User: How does this nanobody sit on its target, a sulfurtransferase TusA family protein from Ferrimonas?

Target: MHEPEQELIVDLRKLRCPMAFVQAKLAILSRQQGKPLVLLLSDRGTRTDVPRWLEKKQITFNILADHKAEMSVRITG

Starting nanobody: QVQLQESGGGLVQPGGSLRLSCAASGSTESIEAMGWYRQPPGKQREWVATIIFGVGPYYADSVKGRFAISRDNAKNTVYLQMNDLKPEDTAVYYCNALLGDGPSWGQGTQVTVSS

Folding the sequences together gives this model.
């Protein structure tokens, strides 16, 4: 079955700080306009830093899941 | 604004070596990190290696011990030394640079590992 790509999922759960945050910023800044990006994060520092950074950059996002070991962030703006 | 120029790709036999170069020009003072990604035939682009300026290098598991990323600060150039090359390393290799305002990407250089 072939479905059209509606969003891009970037899984960063294997990475730790500082590389997790570097890869998160790269993915966010490289995103295609009009194509939502979902980041999967596990690193404790990165889960704090990514939302703060998005707010500072005024990039629209929402948190899809935020559990002890994982966070999923959708970037739309 | 930063422009990236890759070079060093080519055809090599298994077990061989290549050295890729990525020269950055423009407003290079704000670069936080530079790295390499690759796109194998028929597959999605995958991360290879990154050097975070002031911190050090990081590698994907599939290339650890075989590839080395390094930086020449005087030339604003990052290198990827690729040793013990395997057919699965065949891909278009892309350089990138991470800046606060947005990333820059090179156009890619082809690496082919074949008998």
């Amino acid at each position: 079955m072939h479905e059209p790509e509606q969003e891009l999922i970037v899984d960063l759960r294997k990475l730790r700080c500082p590389m997790a945050f570097v890869q998160a910023k790269l993915a966010i800044l490289s995103r295609q306009q009009g194509k939502p990006l979902v980041l999967l994060l596990s690193d404790r520092g990165t889960r704090t830093d990514v939302p703060r950074w998005l707010e500072k950059k005024q990039i629209t996002f929402n948190i899809l899941a935020d559990h002890k070991a994982e966070m999923s962030v959708r970037i739309t703006g | 604004q930063v422009q990236l120029q890759e070079s060093g790709g080519g055809l090599v036999q298994p077990g061989g070596s290549l050295r890729l170069s990525c020269a950055a020009s423009g407003s290079t003072e704000s670069i936080e990190a530079m790295g390499w990604y690759r796109q194998p035939p028929g597959k999605q682009r995958e991360w290879v290696a990154t050097i975070i300026f002031g911190v050090g290098p990081y590698y994907a598991d599939s290339v650890k011990g075989r590839f080395a990323i390094s930086r020449d600060n005087a030339k604003n150039t990052v290198y990827l030394q690729m040793n013990d090359l395997k057919p699965e390393d065949t891909a278009v290799y892309y350089c990138n640079a991470l800046l606060g305002d947005g990333p820059s990407w090179g156009q890619g250089t082809q690496v082919t590992v074949s008998s």

Expert: It lies against a mostly helical face. The structures here are computer models, and every effect on binding is predicted from them rather than measured. Numbering runs sequentially along each chain, without an antibody scheme.

The nanobody's CDR2 residues T50, I52 and Y58 gather around target M19. In CDR3, N96, L98 and P103 meet target L26 and its neighbors, while the G100 backbone hydrogen-bonds to target K57. E32 in CDR1 forms a salt bridge with target K25. Framework residues Y37, W47 and W105 add packing, with hydrogen bonds from Y37 to target Q23 and from W105 to target S30.

User: What does L98->A in CDR3 do?

Expert: It comes out far behind the starting design in the prediction. Leucine rests against target V22, K25 and L26, and with alanine the model finds no reliable arrangement for the complex. A lone methyl group probably leaves too much of that greasy patch uncovered.

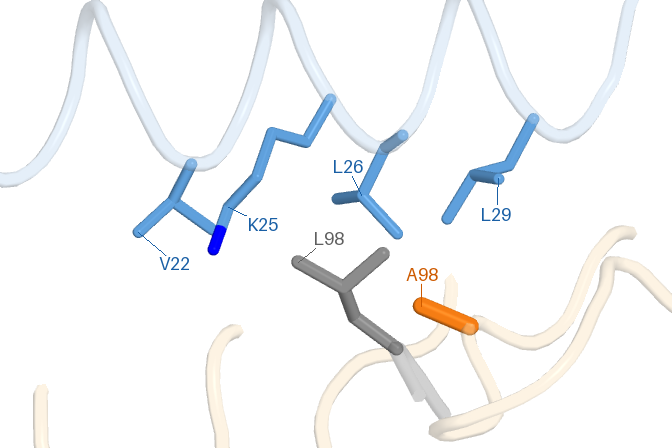
L98->A beside target V22, K25, L26 and L29, with the old side chain gray, the new one orange and the target's residues blue. Each close-up shows one of several predicted models, with close polar atoms joined by dashes; only those that persist from model to model count as bonds in the text.

User: And L98->W?

Expert: That is expected to hurt badly too, and how the nanobody would dock becomes uncertain. Tryptophan is hydrophobic, but its rigid double ring may not fit where leucine meets target V22, K25 and L26.

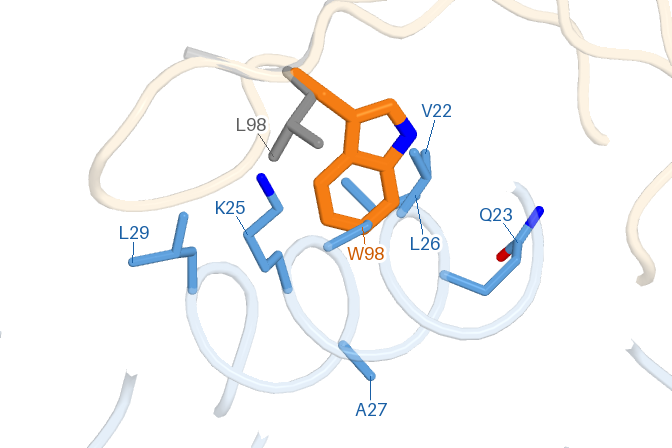
L98->W laid onto the earlier pose, near target V22, K25, L26 and L29.

User: What about I52->V in CDR2?

Expert: The prediction is essentially level, so the starting sequence remains the working design. Isoleucine packs against target P18, M19 and V22, whereas valine only grazes them, and binder L98 loses its contact with target L26. Keeping a branched, nonpolar side chain seems to be enough despite the looser fit.

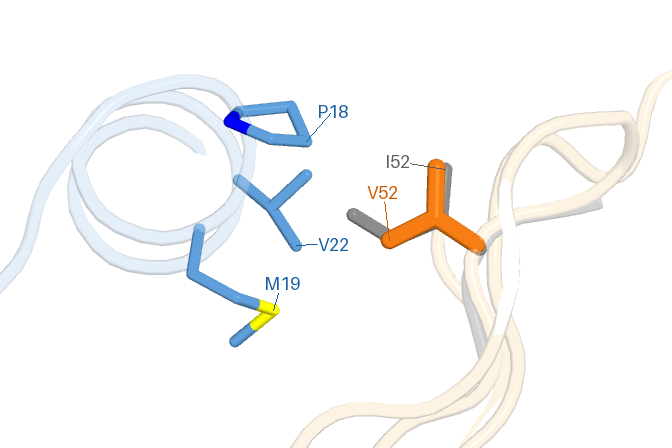
I52->V with target P18, M19 and V22.

User: How does I52->F compare?

Expert: It is predicted to destabilize the complex, and no dependable binding geometry emerges. The spot beside target P18, M19 and V22 accepts isoleucine or valine, so an aromatic ring may be too bulky.

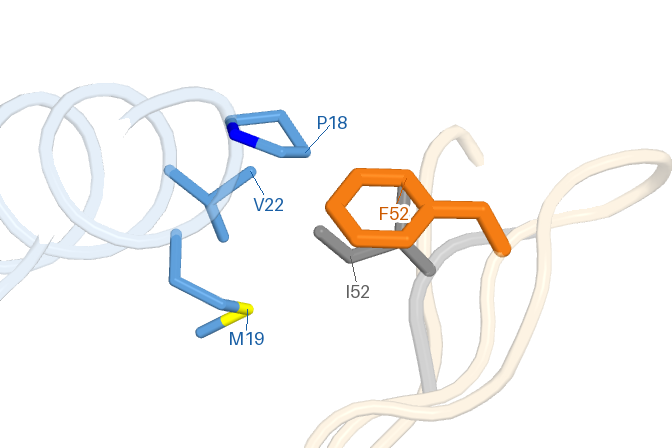
I52->F with target P18, M19 and V22.

User: Suppose Y58->V in CDR2 comes with G102->I in CDR3.

Expert: The pair comes out behind in the prediction, and the nanobody shifts. Y58 covers target P18 and M19, while V58 meets L15, M19 and Q23. G102 brushes target L29, but I102 finds no lasting partner.

New contacts link binder Y37 to target S30, Q44 to target K35 and T50 to target Q23. Gone are the E32 salt bridge, the Y37 hydrogen bond and W47's packing on target M19. That looks like a poor trade, though neither change can be blamed alone.

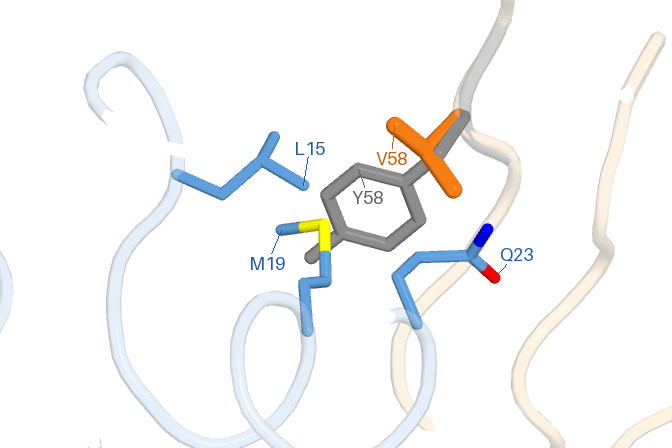
Y58->V near target L15, M19 and Q23, with the old binder laid onto the new pose.

User: What if I52->E and L98->F are combined?

Expert: Together they are expected to hurt severely, leaving no trustworthy pose. Glutamate brings a charge to the nonpolar patch of target P18, M19 and V22, while phenylalanine puts a ring where leucine meets V22, K25 and L26. Either could contribute.

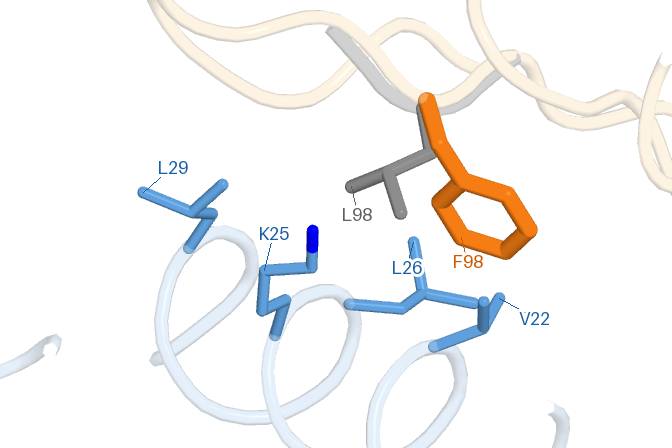
L98->F laid onto the earlier pose, beside target V22, K25, L26 and L29.

User: How does E32->V in CDR1 fare?

Expert: It falls far behind in the prediction. Valine cannot replace glutamate's salt bridge to target K25, and the model no longer settles on a placement. The charge pair may help hold the nanobody in register.

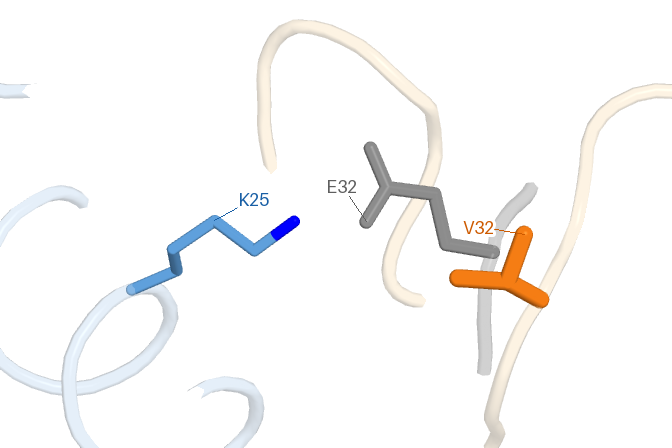
E32->V with target K25.

User: Take the binder's S30->R in CDR1 together with P103->Y in CDR3.

Expert: This design comes out ahead in the prediction and becomes the working design, with both changes kept. Binder position 30 has no consistent target contact as serine or arginine. Y103 lies against target L26, L29 and S30, just as proline does. Elsewhere, binder W47 picks up target L15, and the G100 hydrogen bond to target K57 drops out. These contacts don't reveal which change is responsible.

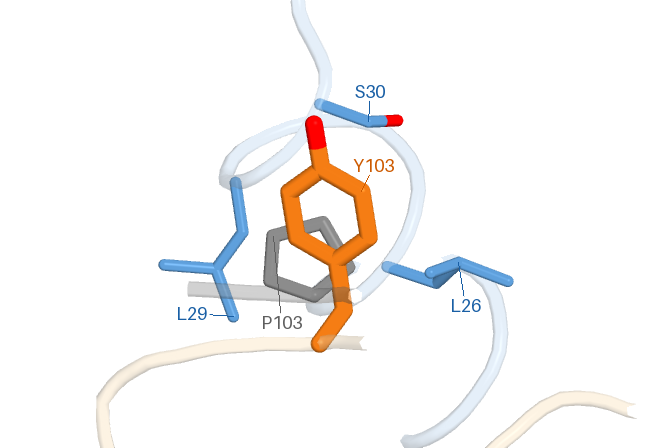
P103->Y with target L26, L29 and S30.

User: What does T28->V in CDR1 do on that background?

Expert: It makes no appreciable difference to the prediction and is not kept. Neither threonine nor valine stays in contact with the target, which plausibly explains why swapping a hydroxyl for a methyl matters so little.

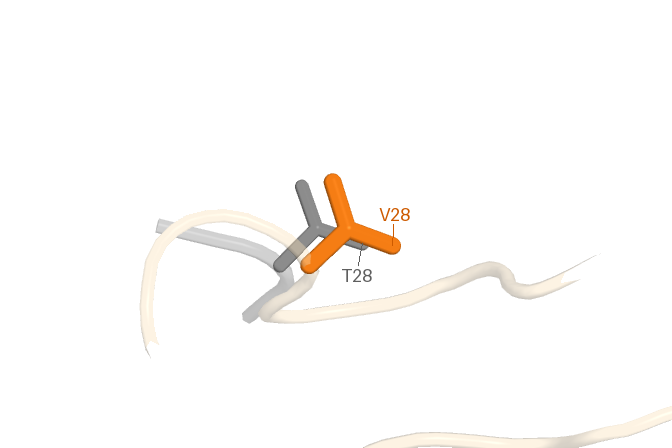
T28->V, with no target residue close enough to draw.

User: And Y103->A in CDR3?

Expert: That is predicted to stabilize the complex, so A103 joins the working design. Alanine only skims target L26, L29 and S30, where tyrosine packs, but binder W105 now makes the hydrogen bond to target S30 seen in the starting design. A smaller neighbor may let W105 settle better. The tyrosine ring is evidently not needed for the predicted gain.

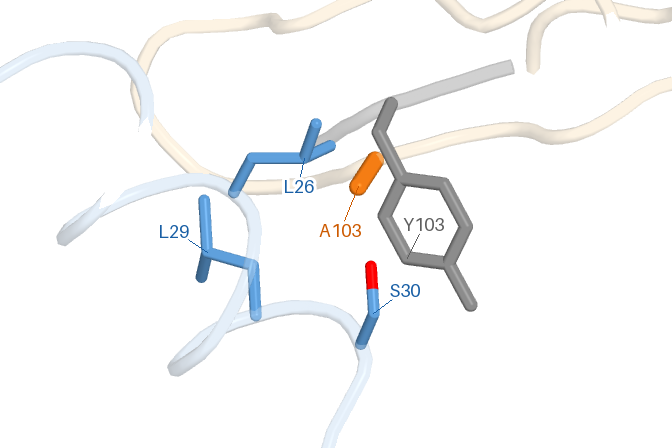
Y103->A with target L26, L29 and S30.

User: What happens with T50->F in CDR2?

Expert: The change is expected to hurt. Threonine touches target M19, and phenylalanine reaches L26 as well. Binder Y37 gains a hydrogen bond to target Q23, Q44 meets target L8, and D101 pairs with target K57. However, Y37 and W105 both come off target L26, and the E32 salt bridge breaks. The ring appears to win its extra contact by displacing more useful ones.

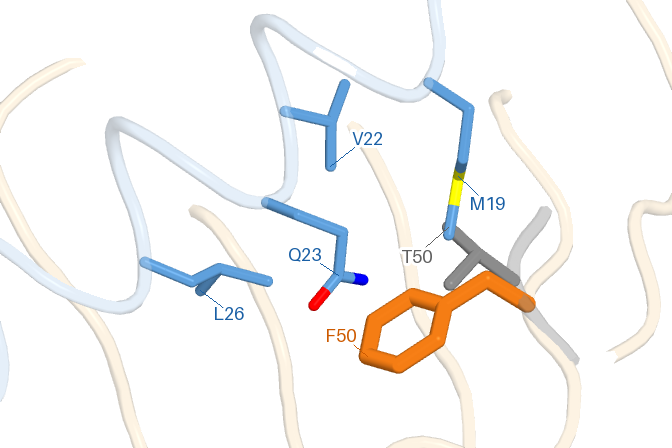
T50->F among target M19, V22, Q23 and L26.

User: How about L98->E?

Expert: It is predicted to destabilize the complex greatly, with no convincing docked structure. Although target K25 is positive, leucine also covers V22 and L26, and burying a carboxylate against those is probably costly.

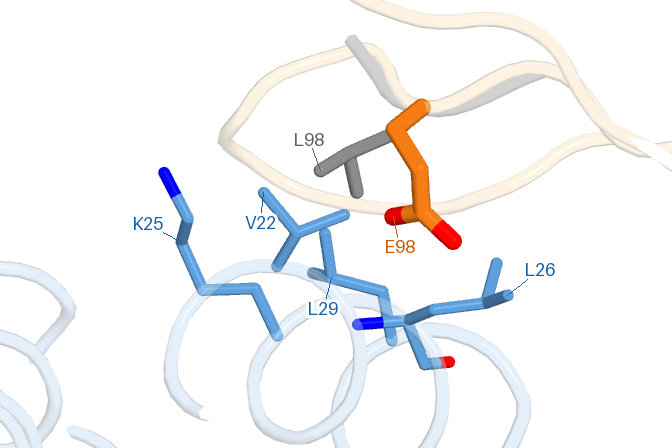
L98->E laid onto the earlier pose, near target V22, K25, L26 and L29.

User: What does G102->S do in CDR3?

Expert: It comes out behind the working design in the prediction. Serine, like glycine, just brushes target L29. Binder D101 gains packing on target K57, while W105 gains it on target S30 and loses it on L26. Glycine may allow a loop shape that keeps W105 over that leucine.

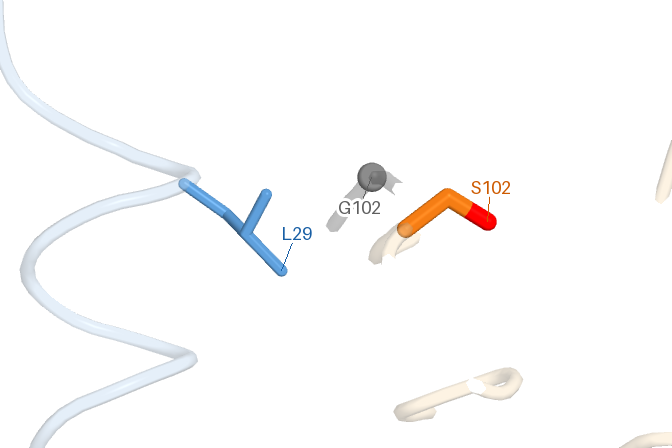
G102->S with target L29.

User: What about L98->A on the current working design?

Expert: Again it is expected to hurt greatly. Without leucine against target V22, K25 and L26, the pose is unresolved, so the changes carried forward don't appear to compensate.

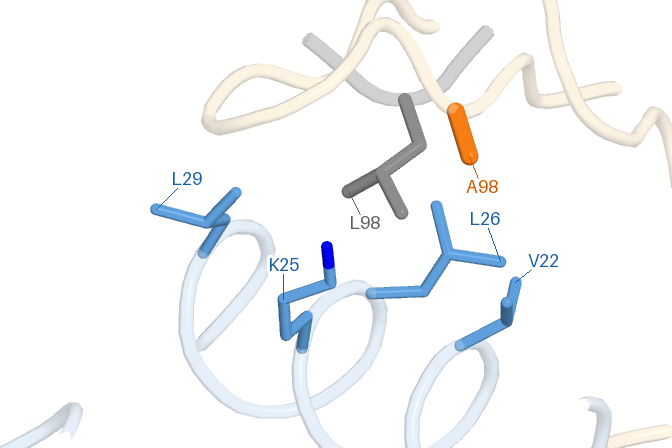
L98->A on the working design, with target V22, K25, L26 and L29.

User: And Y58->F paired with L98->F?

Expert: The prediction puts this design behind. F58 still covers target P18 and M19, F98 still covers V22, K25 and L26, and binder D101 gains a hydrogen bond to target W53. Yet E32 loses its salt bridge and I52 loses target V22. The larger residue at 98 may push its neighbors away, though the missing hydroxyl at 58 could also matter.

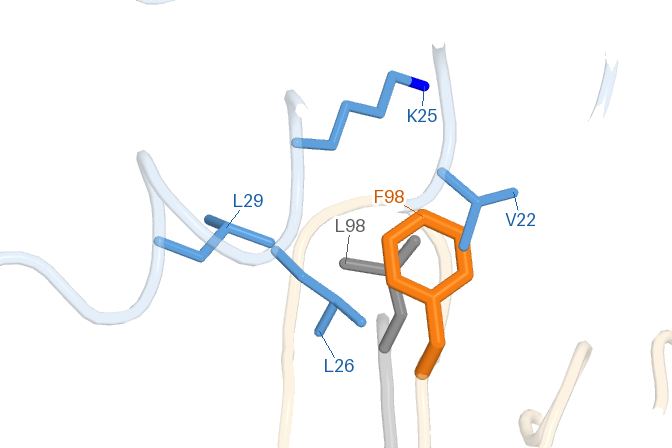
L98->F with target V22, K25, L26 and L29.

User: What is the effect of G100->P in CDR3?

Expert: It is expected to help, and P100 is carried into the working design. The backbone hydrogen bond to target K57, which has come and gone between models, is present with both glycine and proline here. What's new is a salt bridge from binder D101 to K57. Proline restricts the backbone and may hold the loop so that the aspartate faces the lysine.

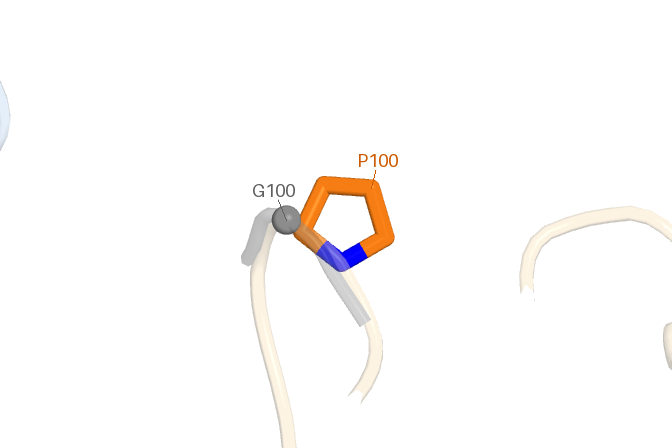
G100->P, with no target residue near enough to be drawn.

User: How does L98->D turn out?

Expert: It lands far behind in the prediction, with the nanobody in a different pose. Instead of covering target V22, K25 and L26, aspartate touches L29 and forms a salt bridge with K57. That charge pair apparently cannot make up for leaving the hydrophobic patch.

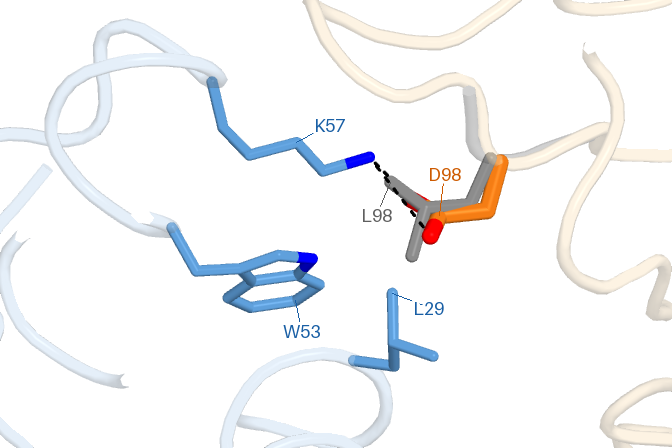
L98->D near target L29, W53 and K57, with the old binder laid onto the new pose.

User: What about L98->G together with G102->S?

Expert: The combination is predicted to destabilize the complex severely. G98 keeps none of leucine's contacts with target V22, K25 and L26, position 102 still only grazes L29, and P100 loses its hydrogen bond to target K57. G102->S alone is already unfavorable, and removing the leucine probably deepens the loss.

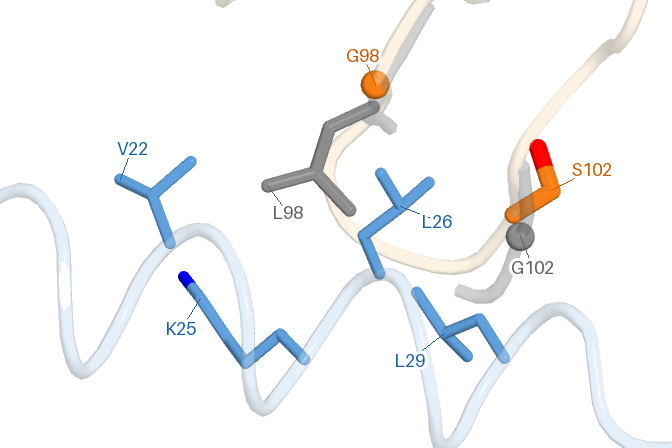
L98->G and G102->S with target V22, K25, L26 and L29.

User: And I52->T in CDR2?

Expert: It comes out far behind in the prediction. Isoleucine's packing on target P18, M19 and V22 shrinks to a faint touch on M19. Threonine is about the size of valine, which is tolerated in the starting design, so its polar hydroxyl is the likely problem.

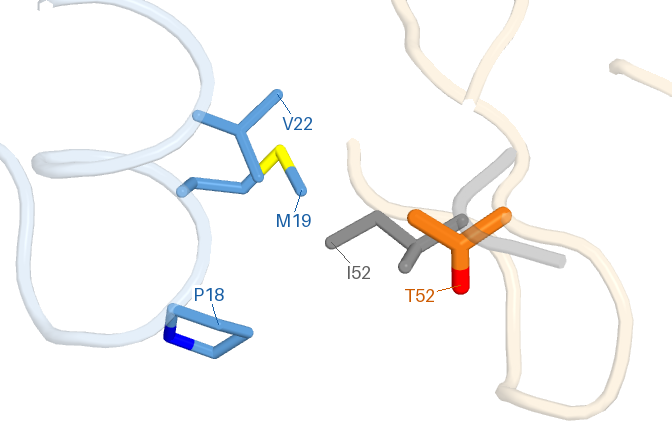
I52->T with target P18, M19 and V22.

User: Which design is best overall?

Expert: The one carrying the binder changes S30->R, G100->P and P103->A, the last reached by way of tyrosine. It comes out far ahead of the start in the prediction, with a confidently modelled interface.

Its sequence is: QVQLQESGGGLVQPGGSLRLSCAASGSTERIEAMGWYRQPPGKQREWVATIIFGVGPYYADSVKGRFAISRDNAKNTVYLQMNDLKPEDTAVYYCNALLPDGASWGQGTQVTVSS

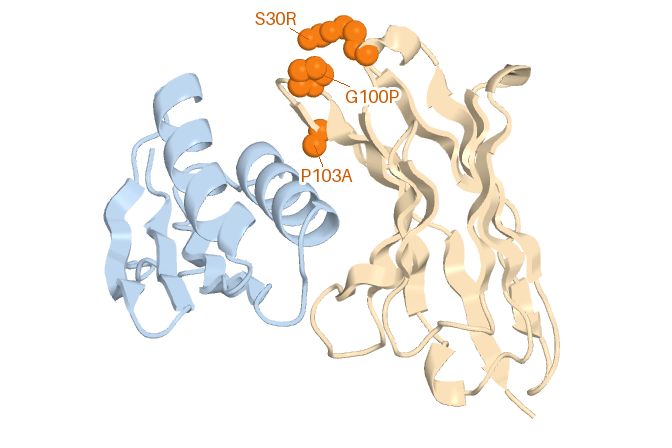
The whole final complex, with the target pale blue, the binder pale orange and the side chains that differ from the start as orange spheres.

User: So what does this target want from a binder?

Expert: The predictions favor closely fitted nonpolar side chains over its helical face, supported by charge pairs. Binder position 98 wants leucine against target V22, K25 and L26, since every design with a smaller, aromatic or acidic residue there falls behind. Position 52 wants isoleucine, or perhaps valine, against target P18, M19 and V22. Binder W47, T50 and Y58 surround target M19, while Y37, N96 and W105 cover target L26.

The favored charge pairs are binder E32 with target K25 and binder D101 with target K57. In CDR3, the models prefer proline at 100, glycine at 102 and alanine over tyrosine at 103, with W105 hydrogen-bonded to target S30. Binder R30 is retained, but its own contribution is unknown.

They argue against aromatic bulk at 50, 52 or 98, polar groups at 52 or 98, and new contacts that come at the cost of the salt bridge to target K25 or the packing on target L26.